# Antibody variants against a Hymenobacteraceae cupin

The target is a Cupin 2 conserved barrel domain-containing protein from Hymenobacteraceae.

Target sequence: MKMNIPEQLEFKDDKPATLQLKNTDKQHTIVIGLKKGQILKKHFSATPALLIVLKGLIAFEMEGTTTQVAALNTFDIPPTIPHEVTGVEESIFLLIKDKA

Starting antibody Fv, numbered sequentially along each chain: VH: DVQLQESGPSLVKPSQTLSLTCSVTGDSVTSMIWSWIRKFPGNRLEYMGYVSYSGSTYYNPSLKSRISITRDTSKNQYYLDLNSVTTEDTATYYCANNQGDYWGQGTLVTVSA VL: DIVLTQSPATLSVTPGNSVSLSCRASQSVLALLHWYQQKSHESPRLLIKFASIRMSGIPSRFSGSGSGTDFTLSINSVETEDFGMYFCQQAVQPNRTFGGGTKLEIK

This is the structural model for those sequences.
């Protein structure tokens, strides 16, 4: 079934927008929307994840390093390390998480 | 409601080790990346380094042979040790989280014979 | 190290007028630049992160712009509480260097 992410993703003032795309035994794929300045607060996962920016510009912070990730760029998130994402612009990105 | 407080000596003699403590309240010392910054006479700020979530450290290359940043999770504190100080190390020392949201009040340390 | 050059070193302004403070980087820092205010006898206060994101509690008269190597902090209609030092800081490298500062003072 076709999904239009911008139509289904409801940006919010008080927290990041989220949309679950796929949740199987082996992986979990989530869309995250951030208004400018919104933060997906520090967290980590037991398993590796892939971040893919669909629109906008984010700052990815991990272990004292900040990496700017623009649309159509990706970032490999190692397991167990706390990280945080800030929307430098209004942004939409995917998180593709492996399952244990 | 995170609060930081520097403590330690205000006067240190040349060639000695400058040792400072930052006491963290309102959150765990393992919850953020914690840094030390100093401000020289004349308003120049220098980033000194940090200790991360994992206990890994990063040090300003200009200080690397002399600096150590450590933490004690049981006391909820982190520390600065700066070896072999000279009068050029006289500054106000700040503890802060690495993102800059929280700062201590600063402590002036004078290095003098 | 990335060198941040702030200009002017001192900026004298009559309250109510608007000003712009400049920060130039020796190499691109992308949008990973922050602005701090430090008043006499106070700790630094984060005003703007990532070039243009105003921190909570910072008055709307403060704004930031720029990317790459050229950055601006703007203060519309300066108030007496705004006088003090302003520093930029790059966050693209773990060694987060600061600019030399701009002193904002009453004319």

All structures and outcomes here are computed, with each effect judged at a predicted interface and none measured.

## 1. Light-chain I53T

Light-chain I53, in CDR-L2, rests against target K36 and G37. Mutating it to threonine brings a large predicted loss, and the starting design remains the template. The variant cannot be placed reliably on the target. Threonine keeps the β-branch but is shorter and more polar, so the site probably depends on isoleucine's particular nonpolar shape.

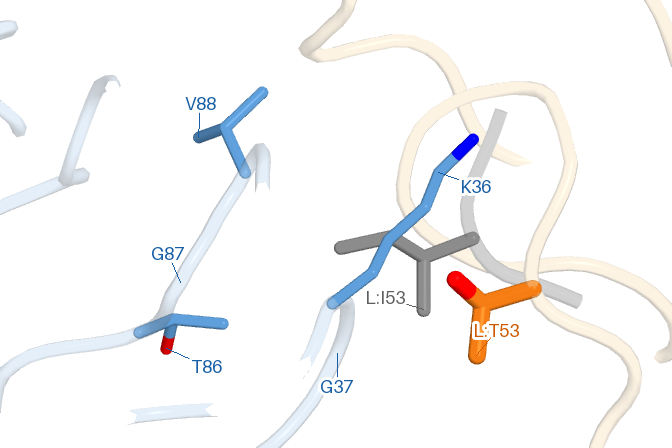
Light-chain I53T near target K36 and G37, with the old side chain in gray, the new one in orange and target residues in blue. The close-ups each come from a single predicted structure, whose polar contacts are dashed; the text goes by what most predictions agree on, which may be fewer bonds.

## 2. Heavy-chain Y53E and light-chain A91V

Heavy-chain Y53, in CDR-H2, lies against target K42, E63 and P82, while light-chain A91, in CDR-L3, only grazes target T66. With Y53E and A91V together, predicted affinity rises, and this variant becomes the template.

Heavy-chain E53 stays against target K42 and P82 and forms a salt bridge with the lysine, though it also sits near the like charge of target E63. Heavy-chain S56 gains a hydrogen bond to that same E63, and light-chain V91 remains peripheral. The salt bridge is a plausible source of the gain, but the two mutations are not tested separately.

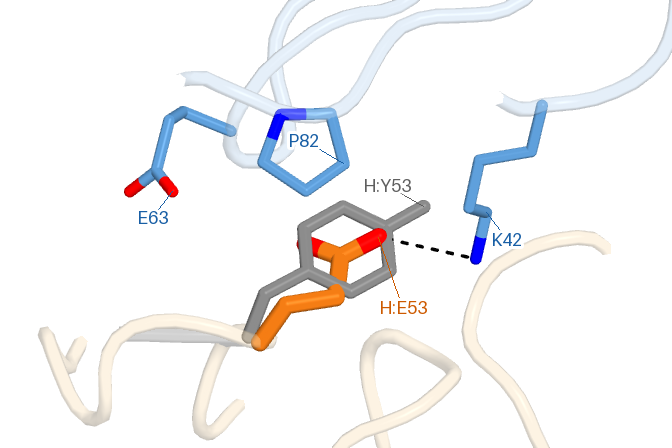
Heavy-chain Y53E with target K42, E63 and P82.

## 3. Light-chain I53F

Phenylalanine replaces light-chain I53, the isoleucine against target K36 and G37. The modelled interaction gets much weaker, and the template is kept. No dependable binding mode emerges. Hydrophobicity alone seems insufficient here, perhaps because a broad, flat ring cannot sit where the branched side chain does.

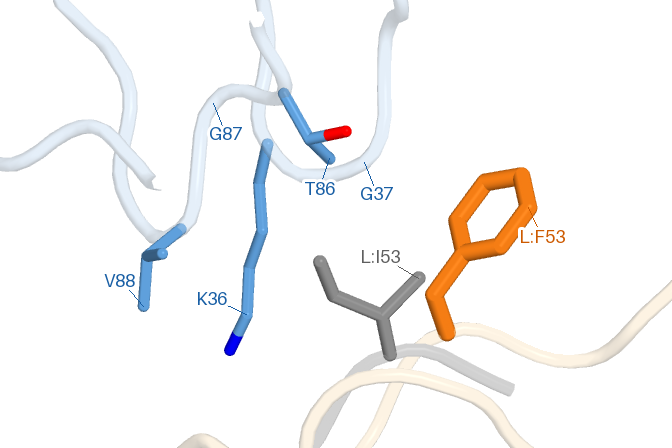
Light-chain I53F beside target K36 and G37.

## 4. Light-chain L32M and I53P

Light-chain L32, in CDR-L1, contacts target T66 and Q68, and light-chain I53 meets target K36 and G37. Combining L32M with I53P gives a large predicted loss, so neither is kept. The complex has no trustworthy arrangement. Proline removes a backbone NH and may distort CDR-L2. Since other mutations of I53 are so costly alone, this says little about methionine at 32.

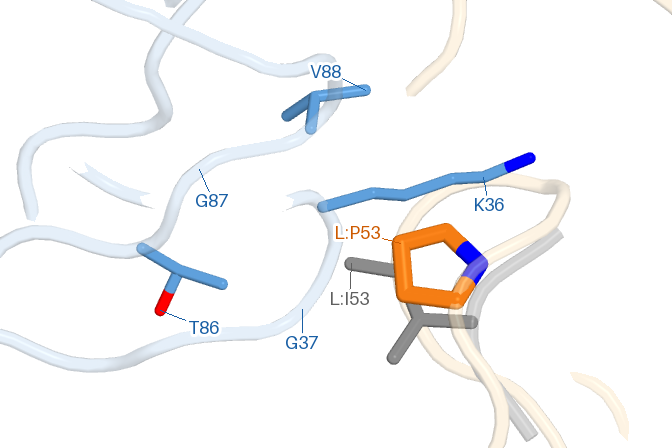
Light-chain I53P with target K36, G37 and V88.

## 5. Light-chain A31N and V91Y

Light-chain A31, in CDR-L1, makes a backbone hydrogen bond to target Q68, and light-chain V91 just brushes target T66. With A31N and V91Y, predicted affinity falls and the template stands.

Light-chain N31 keeps the backbone bond, adds a side-chain bond to target Q68 and lies against Q68 and V88, while Y91 hardly reaches the target. Heavy-chain S52 gains contact with target E63, and light-chain R96 trades its hydrogen bond to target T66 for one to the G64 backbone. The bulky tyrosine may rearrange CDR-L3 at a cost the added contacts do not repay, though either mutation could be responsible.

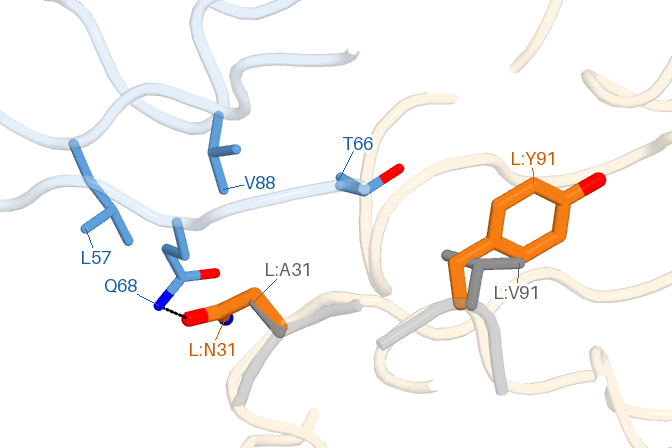
Light-chain A31N and V91Y with target T66, Q68 and V88.

## 6. Light-chain L32F and S52T

Light-chain L32 sits against target T66 and Q68, and light-chain S52, in CDR-L2, hydrogen-bonds to target K36. The pair L32F and S52T makes the modelled interaction far weaker and is dropped. The antibody's position on the target becomes uncertain. The ring could crowd the target strand, or threonine's methyl group could misalign the hydroxyl; the two effects cannot be separated.

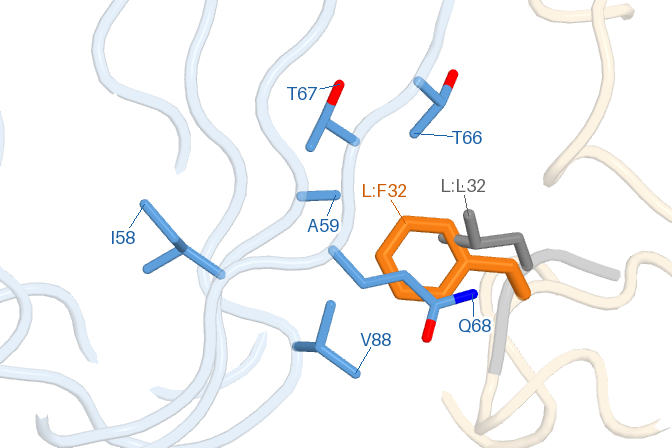
Light-chain L32F near target A59, T66 and Q68.

## 7. Light-chain I53S

Light-chain I53, which covers target K36 and G37, is now mutated to serine. Predicted affinity falls sharply, leaving the template unchanged. The complex can still be modelled, but S53 only skims target K36, G37, G87 and V88, and heavy-chain S52 loses its hydrogen bond to target E63. Serine is probably too small and polar to cover the lysine's aliphatic stem and the exposed glycine backbone.

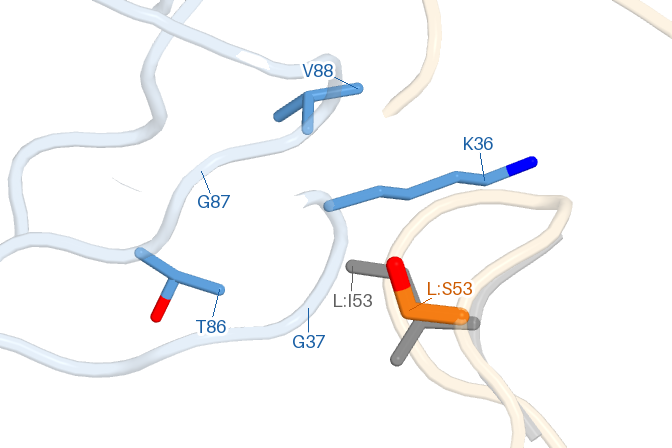
Light-chain I53S with target K36, G37, G87 and V88.

## 8. Light-chain V91M

Light-chain V91 has only marginal contact with target T66. Methionine here produces a large predicted loss, and valine stays.

M91 is equally marginal, but contacts shift elsewhere. Light-chain R96 again exchanges target T66 for the G64 backbone, heavy-chain S31 loses its backbone hydrogen bond to target K42, and heavy-chain N98 gains a bond to target E61. The R96 switch accompanies both tyrosine and methionine at 91, suggesting that long side chains disturb the antibody's own packing and thereby its fit.

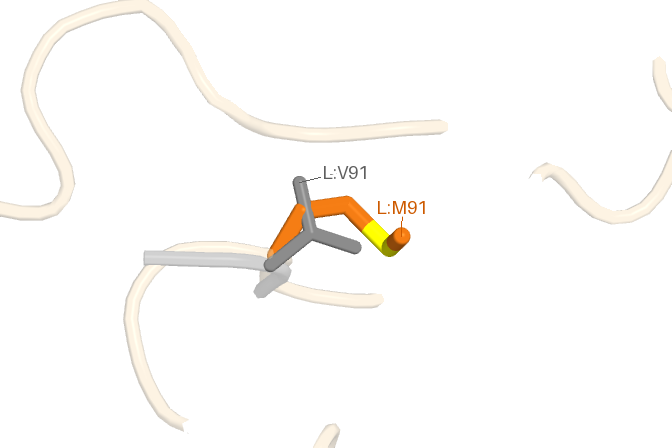
Light-chain V91M, with no target residue near enough to draw.

## 9. Light-chain P94N

Light-chain P94, in CDR-L3, lightly touches target G64 and T65. With asparagine in its place, the modelled interaction gets stronger, and the variant becomes the template.

N94 hydrogen-bonds to target T65. Heavy-chain Y50 and S52 settle against target E63, while heavy-chain S56 gives up its bond to that residue. The amide likely helps by offering the threonine a polar partner that proline cannot, and a less constrained loop may also contribute.

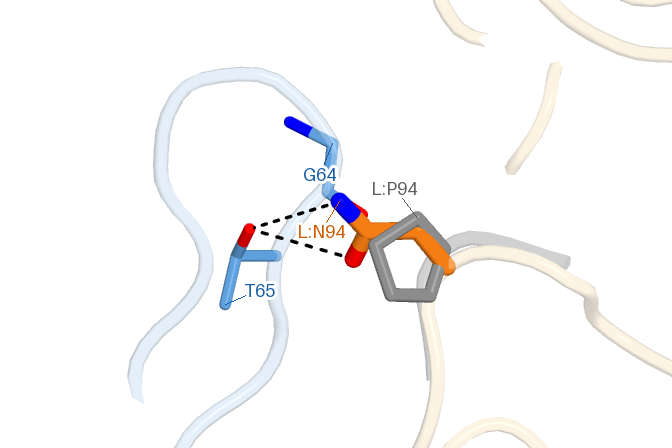
Light-chain P94N beside target G64 and T65.

## 10. Heavy-chain Q99K

Heavy-chain Q99, in CDR-H3, hydrogen-bonds to target E61 and E84. Mutation to lysine leaves predicted affinity about the same, so the template keeps glutamine. K99 forms a salt bridge with target E84 but no longer bonds to E61. The charge pair apparently just offsets the loss of an amide that serves both carboxylates.

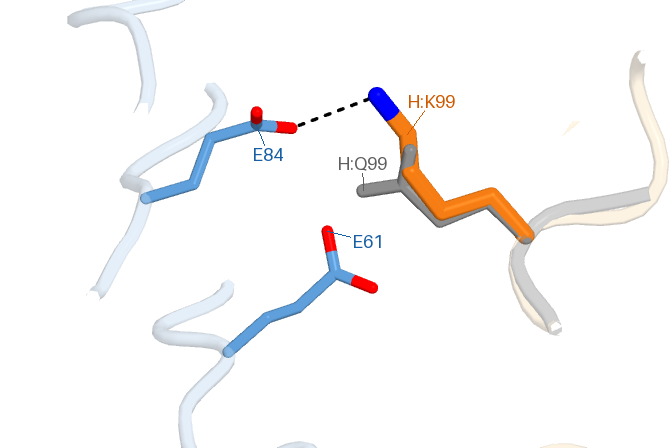
Heavy-chain Q99K with target E61 and E84.

## 11. Light-chain F50T

Light-chain F50, in CDR-L2, spreads across target A59, T66, T86 and V88. Threonine here causes a large predicted loss and is not retained. The prediction offers no convincing placement for the antibody. These small side chains and their methyl groups probably form a platform for the ring, which threonine is too short to cover.

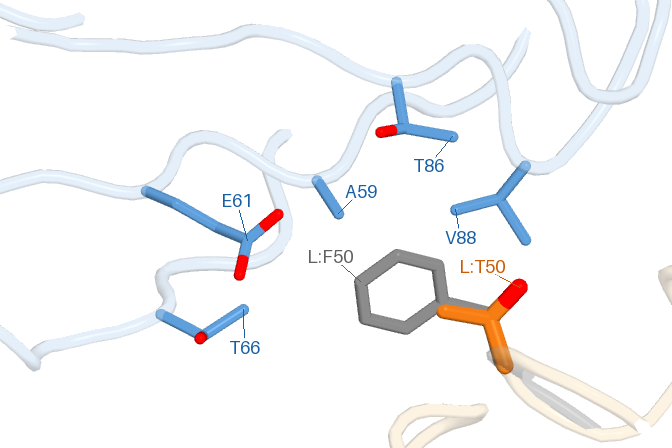
Light-chain F50T, laid onto the template's pose, with target A59, T66, T86 and V88.

## 12. Light-chain V92F

Light-chain V92, in CDR-L3, makes glancing contact with target T66. With phenylalanine, the modelled interaction is essentially unchanged, and the template stays. F92 engages T66 no more than valine does. Unlike position 91, this site seems to have room for bulk, but the ring finds nothing useful to reach.

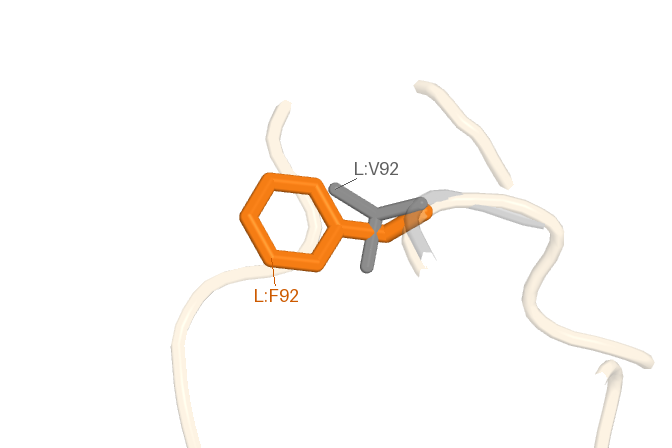
Light-chain V92F, with no target residue close enough to show.

## 13. Heavy-chain S56G and Q99K

Heavy-chain S56, in CDR-H2, now only grazes target E63, while heavy-chain Q99 bonds to target E61 and E84. Together, S56G and Q99K bring no clear predicted gain or loss, and neither is carried forward.

Heavy-chain G56 has no consistent target contact, K99 again pairs with target E84, and heavy-chain E53 slips off target P82. Because Q99K alone is also neutral, the serine appears dispensable in this template.

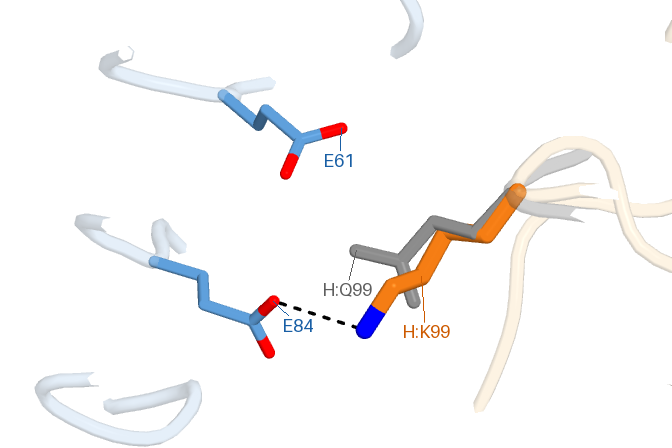
Heavy-chain Q99K near target E61 and E84.

## 14. Heavy-chain I33V

Heavy-chain I33, in CDR-H1, leans on target E63. Shortening it to valine yields a predicted gain, and this variant becomes the template.

V33 lies against target G64 instead. Heavy-chain S54 gains a backbone hydrogen bond to target E63, while heavy-chain E53 loses contact with target P82. Removing a methylene may let this target loop seat better among the polar groups of CDR-H2.

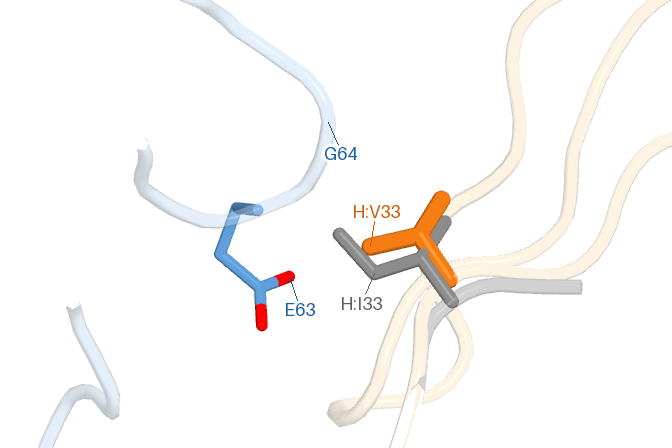
Heavy-chain I33V with target E63 and G64.

## 15. Light-chain L32V

Light-chain L32 spans target T66 and Q68. On mutation to valine, predicted affinity falls, so leucine is kept. V32 still contacts target Q68 but no longer T66, suggesting that leucine's extra length is needed to reach both along the strand.

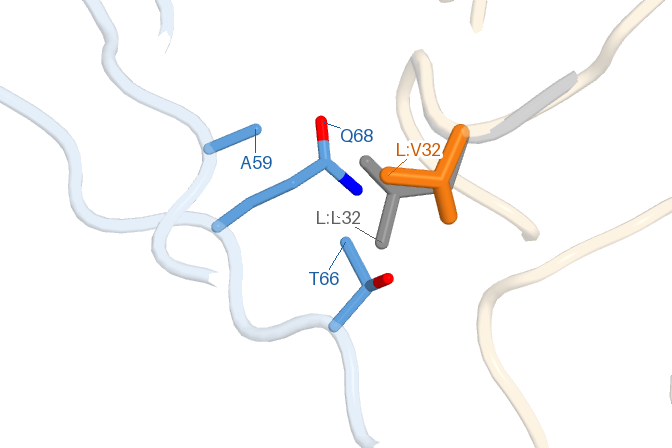
Light-chain L32V with target A59, T66 and Q68.

## The resulting design and what the target favors

The best design carries heavy-chain I33V and Y53E with light-chain A91V and P94N. Its interface is confidently modelled, and its predicted gain over the start is large.

Final sequence: VH: DVQLQESGPSLVKPSQTLSLTCSVTGDSVTSMVWSWIRKFPGNRLEYMGYVSESGSTYYNPSLKSRISITRDTSKNQYYLDLNSVTTEDTATYYCANNQGDYWGQGTLVTVSA VL: DIVLTQSPATLSVTPGNSVSLSCRASQSVLALLHWYQQKSHESPRLLIKFASIRMSGIPSRFSGSGSGTDFTLSINSVETEDFGMYFCQQVVQNNRTFGGGTKLEIK

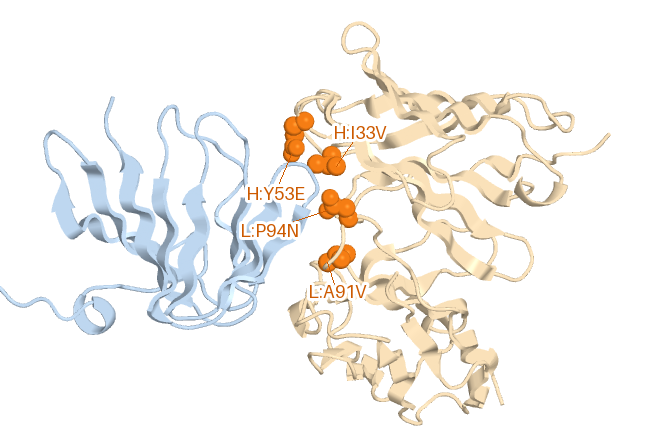
The whole final complex, with the target in pale blue, the antibody in pale orange and side chains that differ from the start as orange spheres.

The predictions favor well-fitted nonpolar side chains on the light chain: aromatic F50 over target A59, T66, T86 and V88, I53 against target K36 and G37, and L32 across target T66 and Q68. Hydrogen bonds surround these, from the light-chain A31 backbone to target Q68, S52 to target K36 and R96 to target T66. An amide at light-chain 94 suits target T65.

On the heavy chain, they favor mostly polar contacts. Y50, S52 and S54 hydrogen-bond to target E63, with compact V33 beside target G64. Target K42 takes a backbone bond from heavy-chain S31 and a salt bridge from E53, although that glutamate's benefit is seen only together with light-chain A91V. Glutamine and lysine serve about equally at heavy-chain 99, opposite target E61 and E84.

The models argue against replacing light-chain I53, shrinking light-chain F50 or L32, or putting a long side chain at light-chain 91, where even a residue that scarcely meets the target can weaken the predicted interaction.